# Substitutions in a minibinder modelled against a DUF7768 domain-containing protein

The target was a DUF7768 domain-containing protein from the Terrabacteria group.

Target sequence: MTTTATLDYGIPRLNEKGYRDPTAYKALKLVQQAEFGHRPLTYICSPYSGDIEANTKTAQDLSAYAVQCRKIPLAPHLLFPQFMNDGDVWERELAMHFNRVLLSKCEAMWVYTPRVSKGMRLEIEWAHQLDIPISYFDHNFEEVCLDD

Starting binder: NDDDEDDKLVAKALLIALKAIIQKYKELDDDEENKEEKEKLKENIIIVGLQLKVIFPGSDEQKEAFKLVTDFLQ

Computed backbone of the complex, before any changes:
Amino acid sequence: MTTTATLDYGIPRLNEKGYRDPTAYKALKLVQQAEFGHRPLTYICSPYSGDIEANTKTAQDLSAYAVQCRKIPLAPHLLFPQFMNDGDVWERELAMHFNRVLLSKCEAMWVYTPRVSKGMRLEIEWAHQLDIPISYFDHNFEEVCLDD
Amino acid sequence: NDDDEDDKLVAKALLIALKAIIQKYKELDDDEENKEEKEKLKENIIIVGLQLKVIFPGSDEQKEAFKLVTDFLQ
Repeated sequence: MTTTATLDYGIPRLNEKGYRDPTAYKALKLVQQAEFGHRPLTYICSPYSGDIEANTKTAQDLSAYAVQCRKIPLAPHLLFPQFMNDGDVWERELAMHFNRVLLSKCEAMWVYTPRVSKGMRLEIEWAHQLDIPISYFDHNFEEVCLDD
Repeated sequence: NDDDEDDKLVAKALLIALKAIIQKYKELDDDEENKEEKEKLKENIIIVGLQLKVIFPGSDEQKEAFKLVTDFLQ
């Protein structure tokens, strides 16, 4: 049995009904690789406010691309709106505090450049203060260079 | 100090988010209209479990998340 910290046995290719479940298999392989190989925890910096549906899809797609690049994505705006009210000032400030704590645990930041919000500028400033390397991505998720 | 309290609060926040995402998954009908959203929710569930394991290994929250994710996948 292959051991991982989260899933400490062999990785099933079939679900409990005997069908292949490639999503579960892929995710369990990621856990196993994190135990036996390094995958950087990567903060996903992208917009949320405004067109929430479109921005959520952007965050999901950039996170999926990070997984393809062998990163562990962390997009707090895919997480905290599930139970926190973005329209409540106190809950929004608490979520921003959570974001700062989570960023301090990350090894890298990926920024979606087509629209950089005020909240994203703050997160980018935090990454600079924490000496966390930043990569920038265009709307096709191709890395761009912002240095002239 | 504040760092230890922040870590505990953030770990709890991640666990709450995990539970909320699992609930949202269960509330969606298993049909073609919801297929893509359910797959994205499943991916997010697994990723949050991994985040807890990497960031807060051995915590009560990580251990509970491990059980929730493994139960969800089985």

All structures and outcomes below were predicted computationally, and binding was never measured.

## 1. Design with L50Y and F66I

Combining L50Y in binder helix 2 with F66I in helix 3 was strongly disfavored by the calculation. L50 had rested against target V31 and I72, whereas tyrosine kept only I72, and isoleucine lost the contact F66 had made with target L7. The binder moved, gaining contacts with target F80 and L79 but breaking the salt bridge from its K40 to target D61. Either substitution could have been responsible.

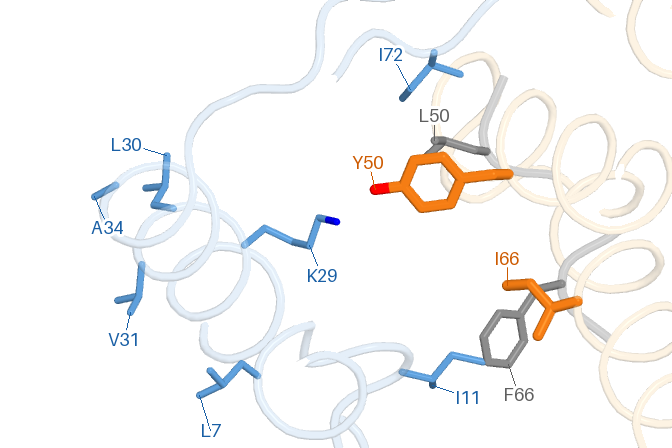
L50Y and F66I near target L7, V31 and I72, with old side chains in gray, new ones in orange and target residues in blue. In every panel, a dashed line is a polar contact in that particular model; the text counts only contacts that most of the models share.

## 2. Design with A13R and K40E

The calculation strongly disfavored A13R, in helix 1, together with K40E, in helix 2. Arginine still touched target F80 and F98, but placed a long, charged side chain where a methyl group had met aromatic rings. Glutamate gave up the salt bridge to target D61 and only grazed target K57 and Q60. Relieving the like-charge pairing with K57 apparently did not compensate, and the binder settled differently.

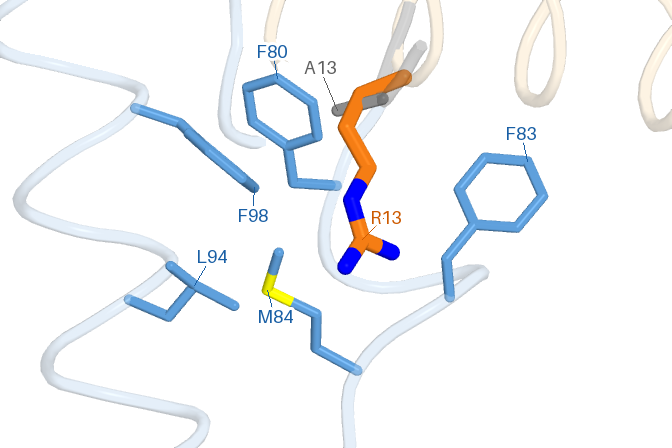
A13R beside target F80, F83 and F98.

## 3. Design with A20H and L50F

A20H, in helix 1, and L50F were jointly disfavored. Histidine retained the alanine's contact with target Q82 and added F83. Phenylalanine, however, left target V31 and I72 for Y9, and in the altered arrangement binder A17 and I21 lost their contacts with target F83 and Q82. An aromatic ring may have fitted the leucine's site poorly.

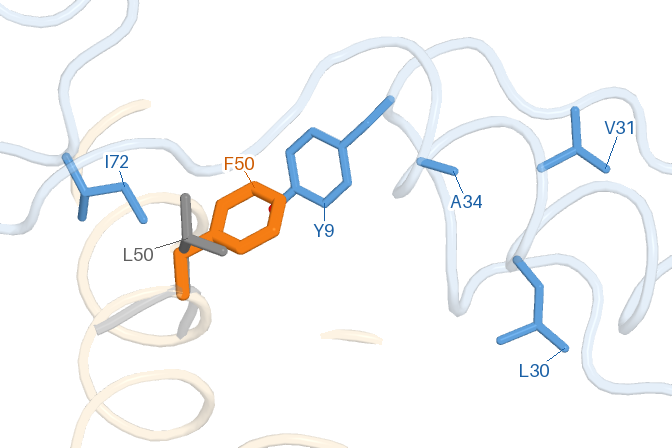
L50F among target Y9, V31 and I72.

## 4. Design with K24P and L50F

Pairing the helix 1 substitution K24P with L50F was strongly disfavored. Proline lost the lysine's marginal contact with target Q82, while phenylalanine again left target V31 and I72, this time just brushing L7. The binder was displaced, separating its K40 from target Q60 and D61. Proline cannot donate a backbone hydrogen bond, so helix distortion may have compounded a poor fit at position 50.

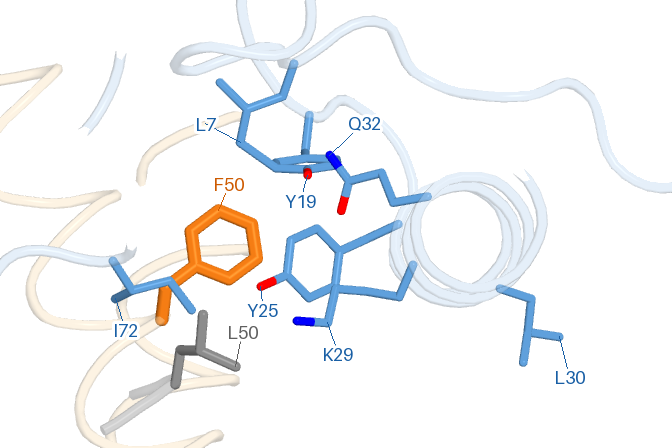
L50F with target L7, L30 and I72.

## 5. Design with I16Y and K42R

The calculation disfavored I16Y in helix 1 combined with K42R in helix 2. Tyrosine lay against target F83, as isoleucine had. Arginine preserved the positive charge, yet kept neither the salt bridge to target D21 nor the contact with T23. Binder K40 also lost its bridge to target D61, so weakened charge pairing along helix 2 was a plausible cause.

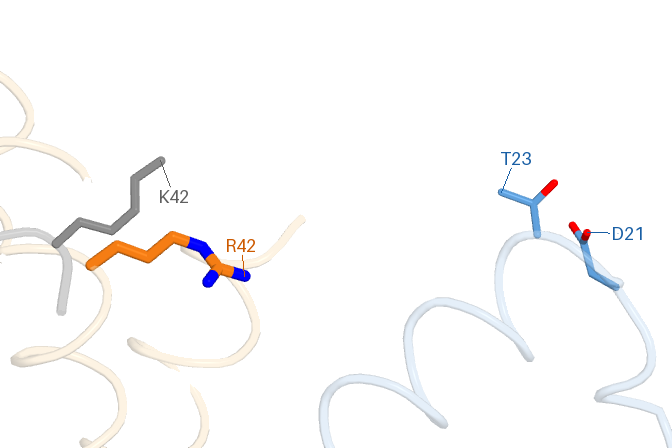
K42R near target D21 and T23.

## 6. Design with A13Y and I55L

A13Y with I55L, in helix 2, proved strongly disfavored. The binder could not be placed reliably, leaving the new contacts unknown. In the parent, still the starting design, A13 had met target F80 and F98, and I55 had met target L41 and K105. Crowding by tyrosine seemed the likelier problem, although the change in branching at position 55 could also have mattered.

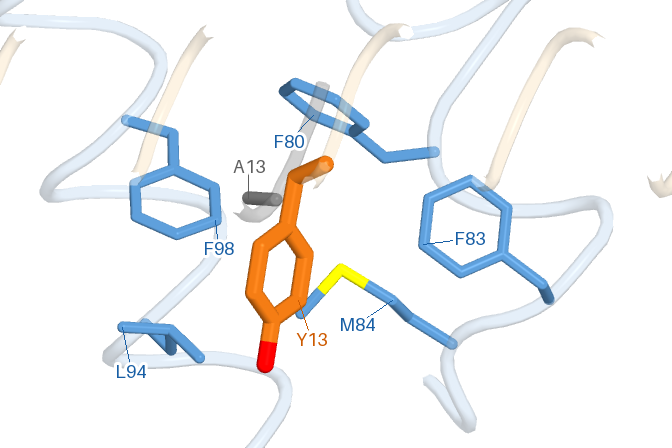
A13Y with target F80, F83 and F98.

## 7. Design with A20L and E43L

A20L together with E43L, in helix 2, was favored by the calculation. L20 extended the alanine's contact with target Q82 to F83, and L43 lay against target A64, whereas glutamate had only skimmed target T23. As the binder repositioned, A17 gained a backbone hydrogen bond to target Q82 and I47 reached target V67, although some helix 1 contacts lapsed. Both leucines plausibly helped by covering nonpolar surface. This design became the parent.

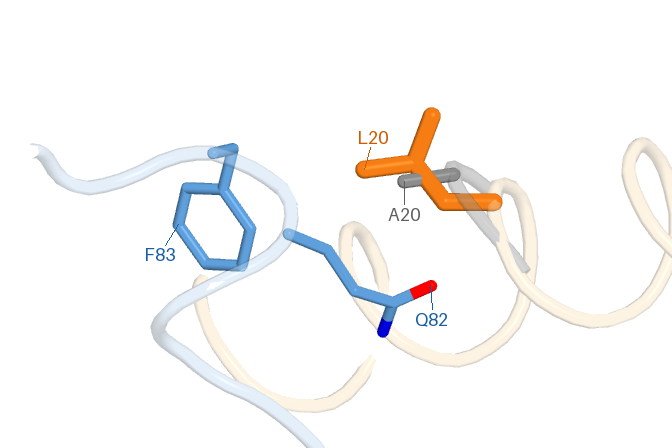
A20L beside target Q82 and F83.

## 8. Design with I16F and L20V

Relative to the new parent, I16F plus L20V was disfavored. Phenylalanine still touched target F83, and valine still touched target Q82 and F83. The binder moved, however, losing its A17 hydrogen bond to target Q82, the K40 bridge to target D61 and the L43 contact with target A64. The shorter valine or the bulkier ring may have changed how the helices were seated.

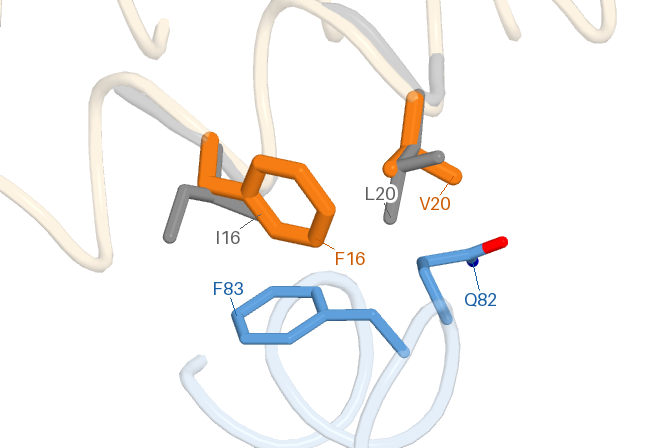
L20V and I16F beside target Q82 and F83, with the old binder superposed on the new pose.

## 9. Design with L9G and K24G

Two glycines in helix 1, L9G and K24G, were disfavored by the calculation. The contact between L9 and target F98 dwindled to a faint one, and position 24 no longer reached target Q82. With the binder reoriented, its K40 also parted from target D61. Lost hydrophobic burial and the low helix propensity of glycine were both reasonable explanations.

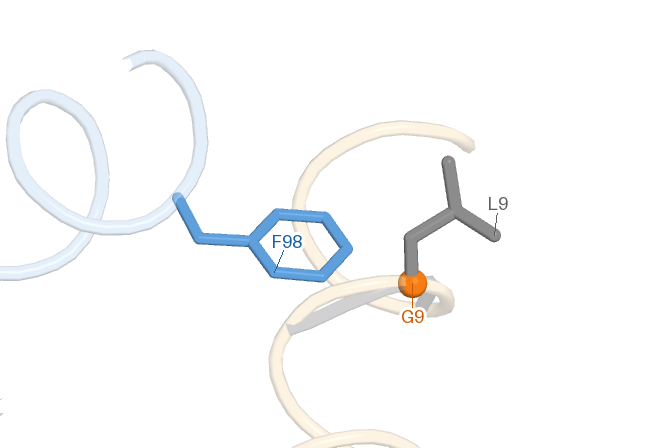
L9G beside target F98, with the old binder superposed on the new pose.

## 10. Design with D7N and Q51T

The calculation disfavored D7N in helix 1 with Q51T in helix 2. Asparagine replaced a salt bridge to target K105 with a hydrogen bond. Threonine stayed against target L74 but lacked the glutamine's hydrogen bond to the backbone of target P73, probably because it was too short. New contacts elsewhere, including a bridge from binder K53 to target D8, did not appear to offset these losses.

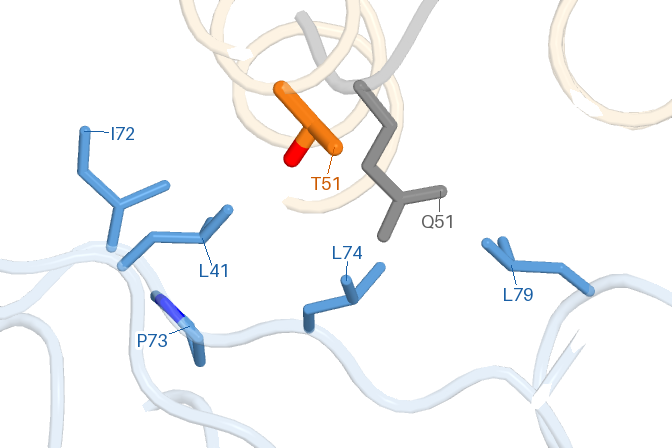
Q51T near target I72, P73 and L74.

## 11. Design with K40H and I47T

K40H and I47T, both in helix 2, were favored as a pair. Lysine had bridged to target D61 while lying close to the like charge of target K57. Histidine instead hydrogen-bonded to D61 and fitted against both it and Q60, and binder E36 formed a salt bridge with K57, despite also approaching D61. Threonine kept target P73 but released V67, which binder L43 took up in the adjusted complex.

Better charge matching may have explained the gain, though neither substitution was tested alone. Both were carried forward, with A20L and E43L, in the new parent.

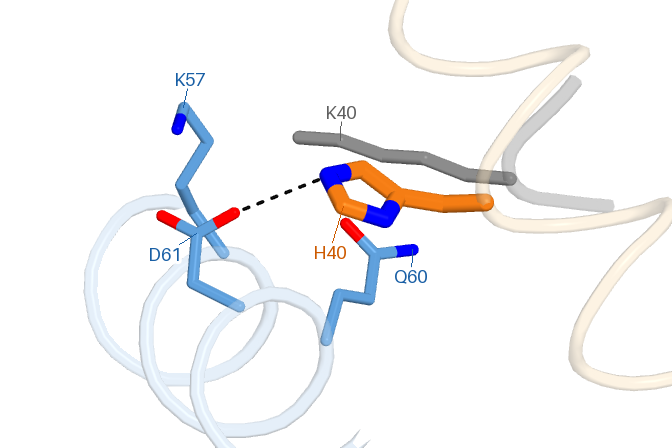
K40H among target K57, Q60 and D61.

## 12. Design with N44F and K53N

The helix 2 substitutions N44F and K53N were strongly disfavored. N44 had grazed target L78 and L79, whereas phenylalanine pressed against Q60 and L78. Position 53 remained peripheral, moving from target M1 toward Y25 and K29. Binder H40 switched its hydrogen bond from target D61 to Q60, and binder A17 lost its bond to target Q82. The ring may have wedged the binder out of its earlier position.

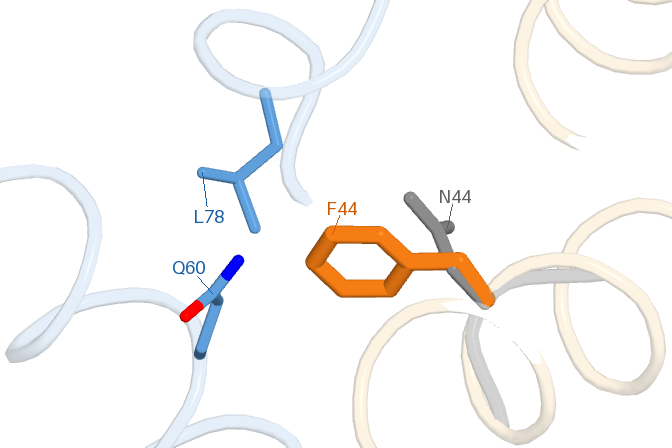
N44F beside target Q60 and L78, with the old binder superposed on the new pose.

## 13. Design with I16K and F66S

I16K with F66S was neither favored nor disfavored, and the parent was retained. Lysine preserved the contact with target F83, presumably through its aliphatic stem. F66 had no persistent target contact in this parent, nor did serine. The hydrogen bond from binder A17 to target Q82 disappeared without an evident net penalty.

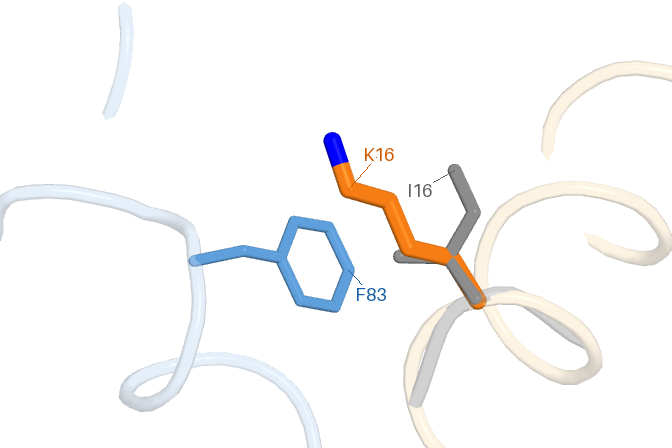
I16K beside target F83, with the old binder superposed on the new pose.

## 14. Design with L14M and I16K

The calculation was indifferent to L14M and I16K in helix 1. Methionine traded the leucine's firm contact with target L102 for light ones with L79, F80 and L102, while lysine again met target F83. The binder slid, losing the A17 hydrogen bond but gaining one from its N44 to the backbone of target L78. These changes may have cancelled, and neither substitution was kept.

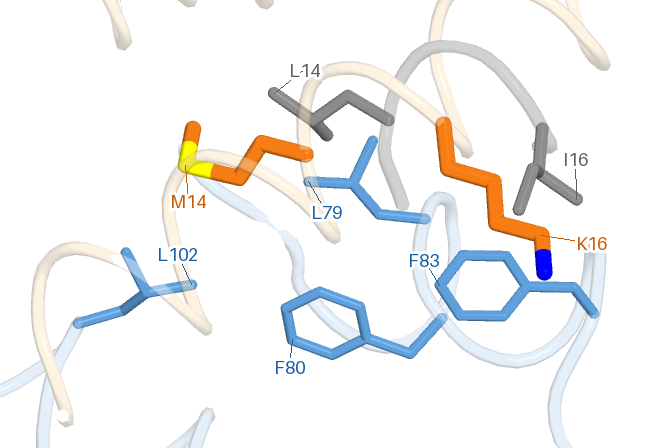
L14M and I16K with target L79, F80, F83 and L102.

## 15. Design with N44L and T47V

N44L plus T47V made no appreciable difference and was not adopted. Leucine lay more closely against target L78 and L79 than asparagine had, and valine kept the contact with target P73, suggesting that the threonine hydroxyl was dispensable. Binder H40 lost some contact with target D61 as the complex readjusted, perhaps offsetting the added nonpolar burial.

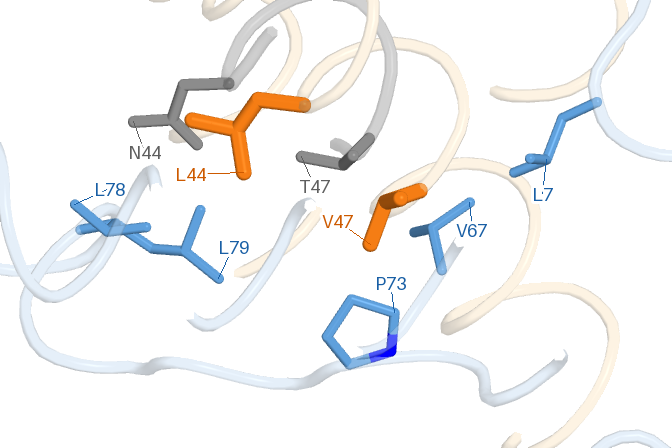
T47V and N44L near target V67, P73, L78 and L79.

## 16. Design with L9V and E37R

L9V combined with E37R, in helix 2, was also neutral, leaving the parent in place. Valine maintained the contact with target F98, so a smaller hydrophobic residue seemed sufficient. Arginine lost the glutamate's hydrogen bond to target Q60 and found no lasting partner, implying that this bond was not essential.

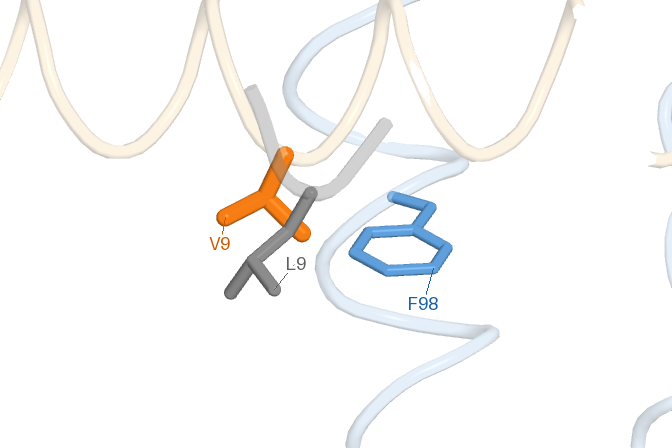
L9V beside target F98.

## 17. Design with L50Y and Q51K

The calculation strongly disfavored L50Y with Q51K and gave no dependable binding arrangement. In the parent, L50 had touched target I72, while Q51 had touched target L74 and hydrogen-bonded to the P73 backbone. Tyrosine may have been too bulky, and lysine would have brought a positive charge to a largely nonpolar patch, but their separate effects were unresolved.

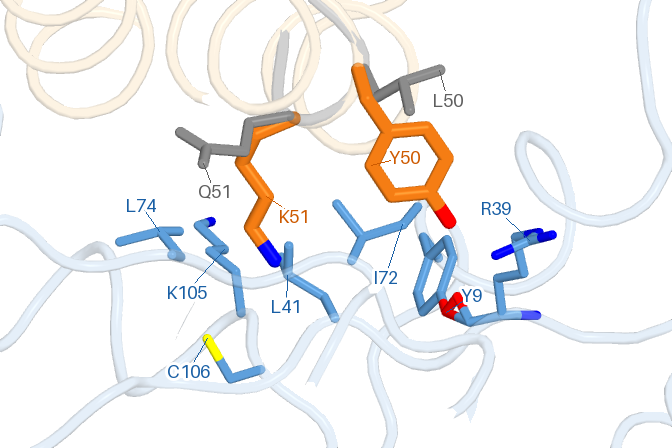
L50Y and Q51K near target L41, I72, L74 and K105, with the variant superposed on the earlier design's pose.

## 18. Design with I16V and A17L

I16V and A17L, in helix 1, were strongly disfavored. No trustworthy complex emerged. A17 had sat against target L79, with a backbone hydrogen bond to Q82, and probably had little room to grow. Because I16, beside target F83, had accepted lysine, the enlargement at position 17 seemed the likelier cause.

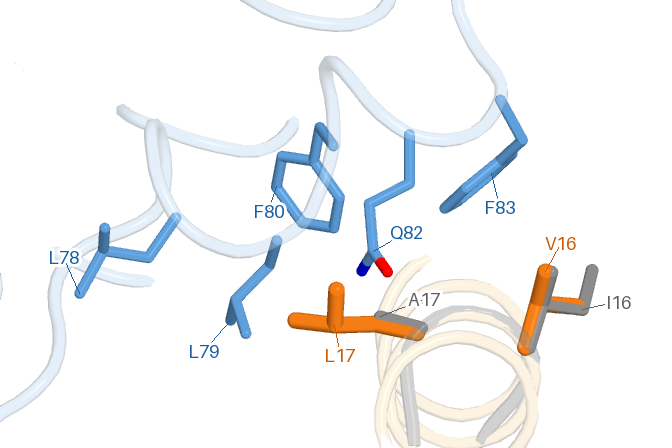
A17L and I16V among target L79, F80, Q82 and F83, with the variant superposed on the earlier design's pose.

## 19. Design with D6L and A13I

D6L with A13I, both in helix 1, was disfavored by the calculation. Leucine exchanged the aspartate's hydrogen bond to target H97 for contacts with F98 and V101. Isoleucine kept target F80 and F98 and added F83, but the binder moved, and its A17 and V48 lost interactions with target Q82 and L79, respectively. The added nonpolar contact may have come at the cost of a close fit.

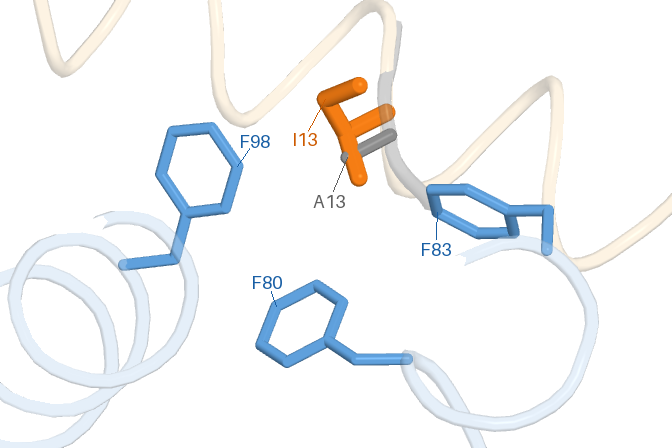
A13I among target F80, F83 and F98.

## 20. Final design and preferences of the target

Design 11 was the best overall, carrying A20L, K40H, E43L and I47T. It was favored over the starting design, and its interface was predicted with confidence.

Final binder: NDDDEDDKLVAKALLIALKLIIQKYKELDDDEENKEEKEHLKLNIITVGLQLKVIFPGSDEQKEAFKLVTDFLQ

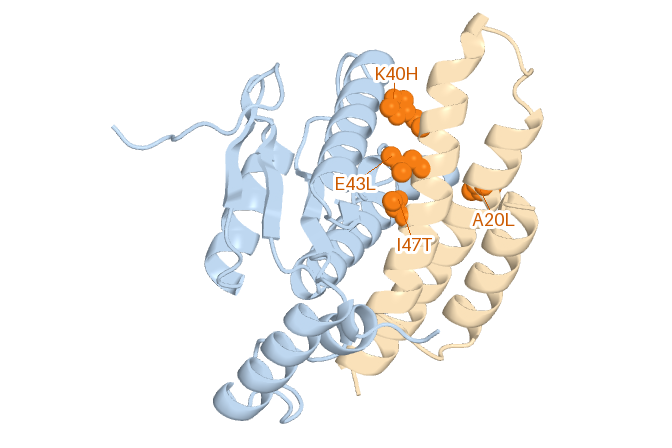
The whole final complex, with the target in pale blue, the binder in pale orange and side chains that differ from the start as orange spheres.

On helix 1, the predictions favored aliphatic residues against the hydrophobic surface formed by target L79, F80, F83, F98, V101 and L102. Binder L9, V10, L14 and L20 covered this surface, and position 9 tolerated valine. Alanine appeared best at positions 13 and 17, since every design enlarging either was disfavored. Position 16 accepted lysine, whereas designs with an aromatic residue there lost ground. Acidic binder residues D6 and D7 paired with target H97 and K105.

On helix 2, the favored pattern set histidine at position 40 against target Q60 and D61, glutamate at 36 near target K57, and leucine at 43 over target A64 and V67. Threonine or valine at 47 suited target P73. Binder L50 and I55 supplied nonpolar contacts with target I72 and L41, and the longer polar side chain of Q51 reached the target P73 backbone.

The predictions argued against aromatic residues at binder positions 44 and 50, glycine or proline in helix 1, and removal of the polar contacts made by D6, D7 and Q51. Because substitutions were always made in pairs, these preferences for individual positions remained inferences.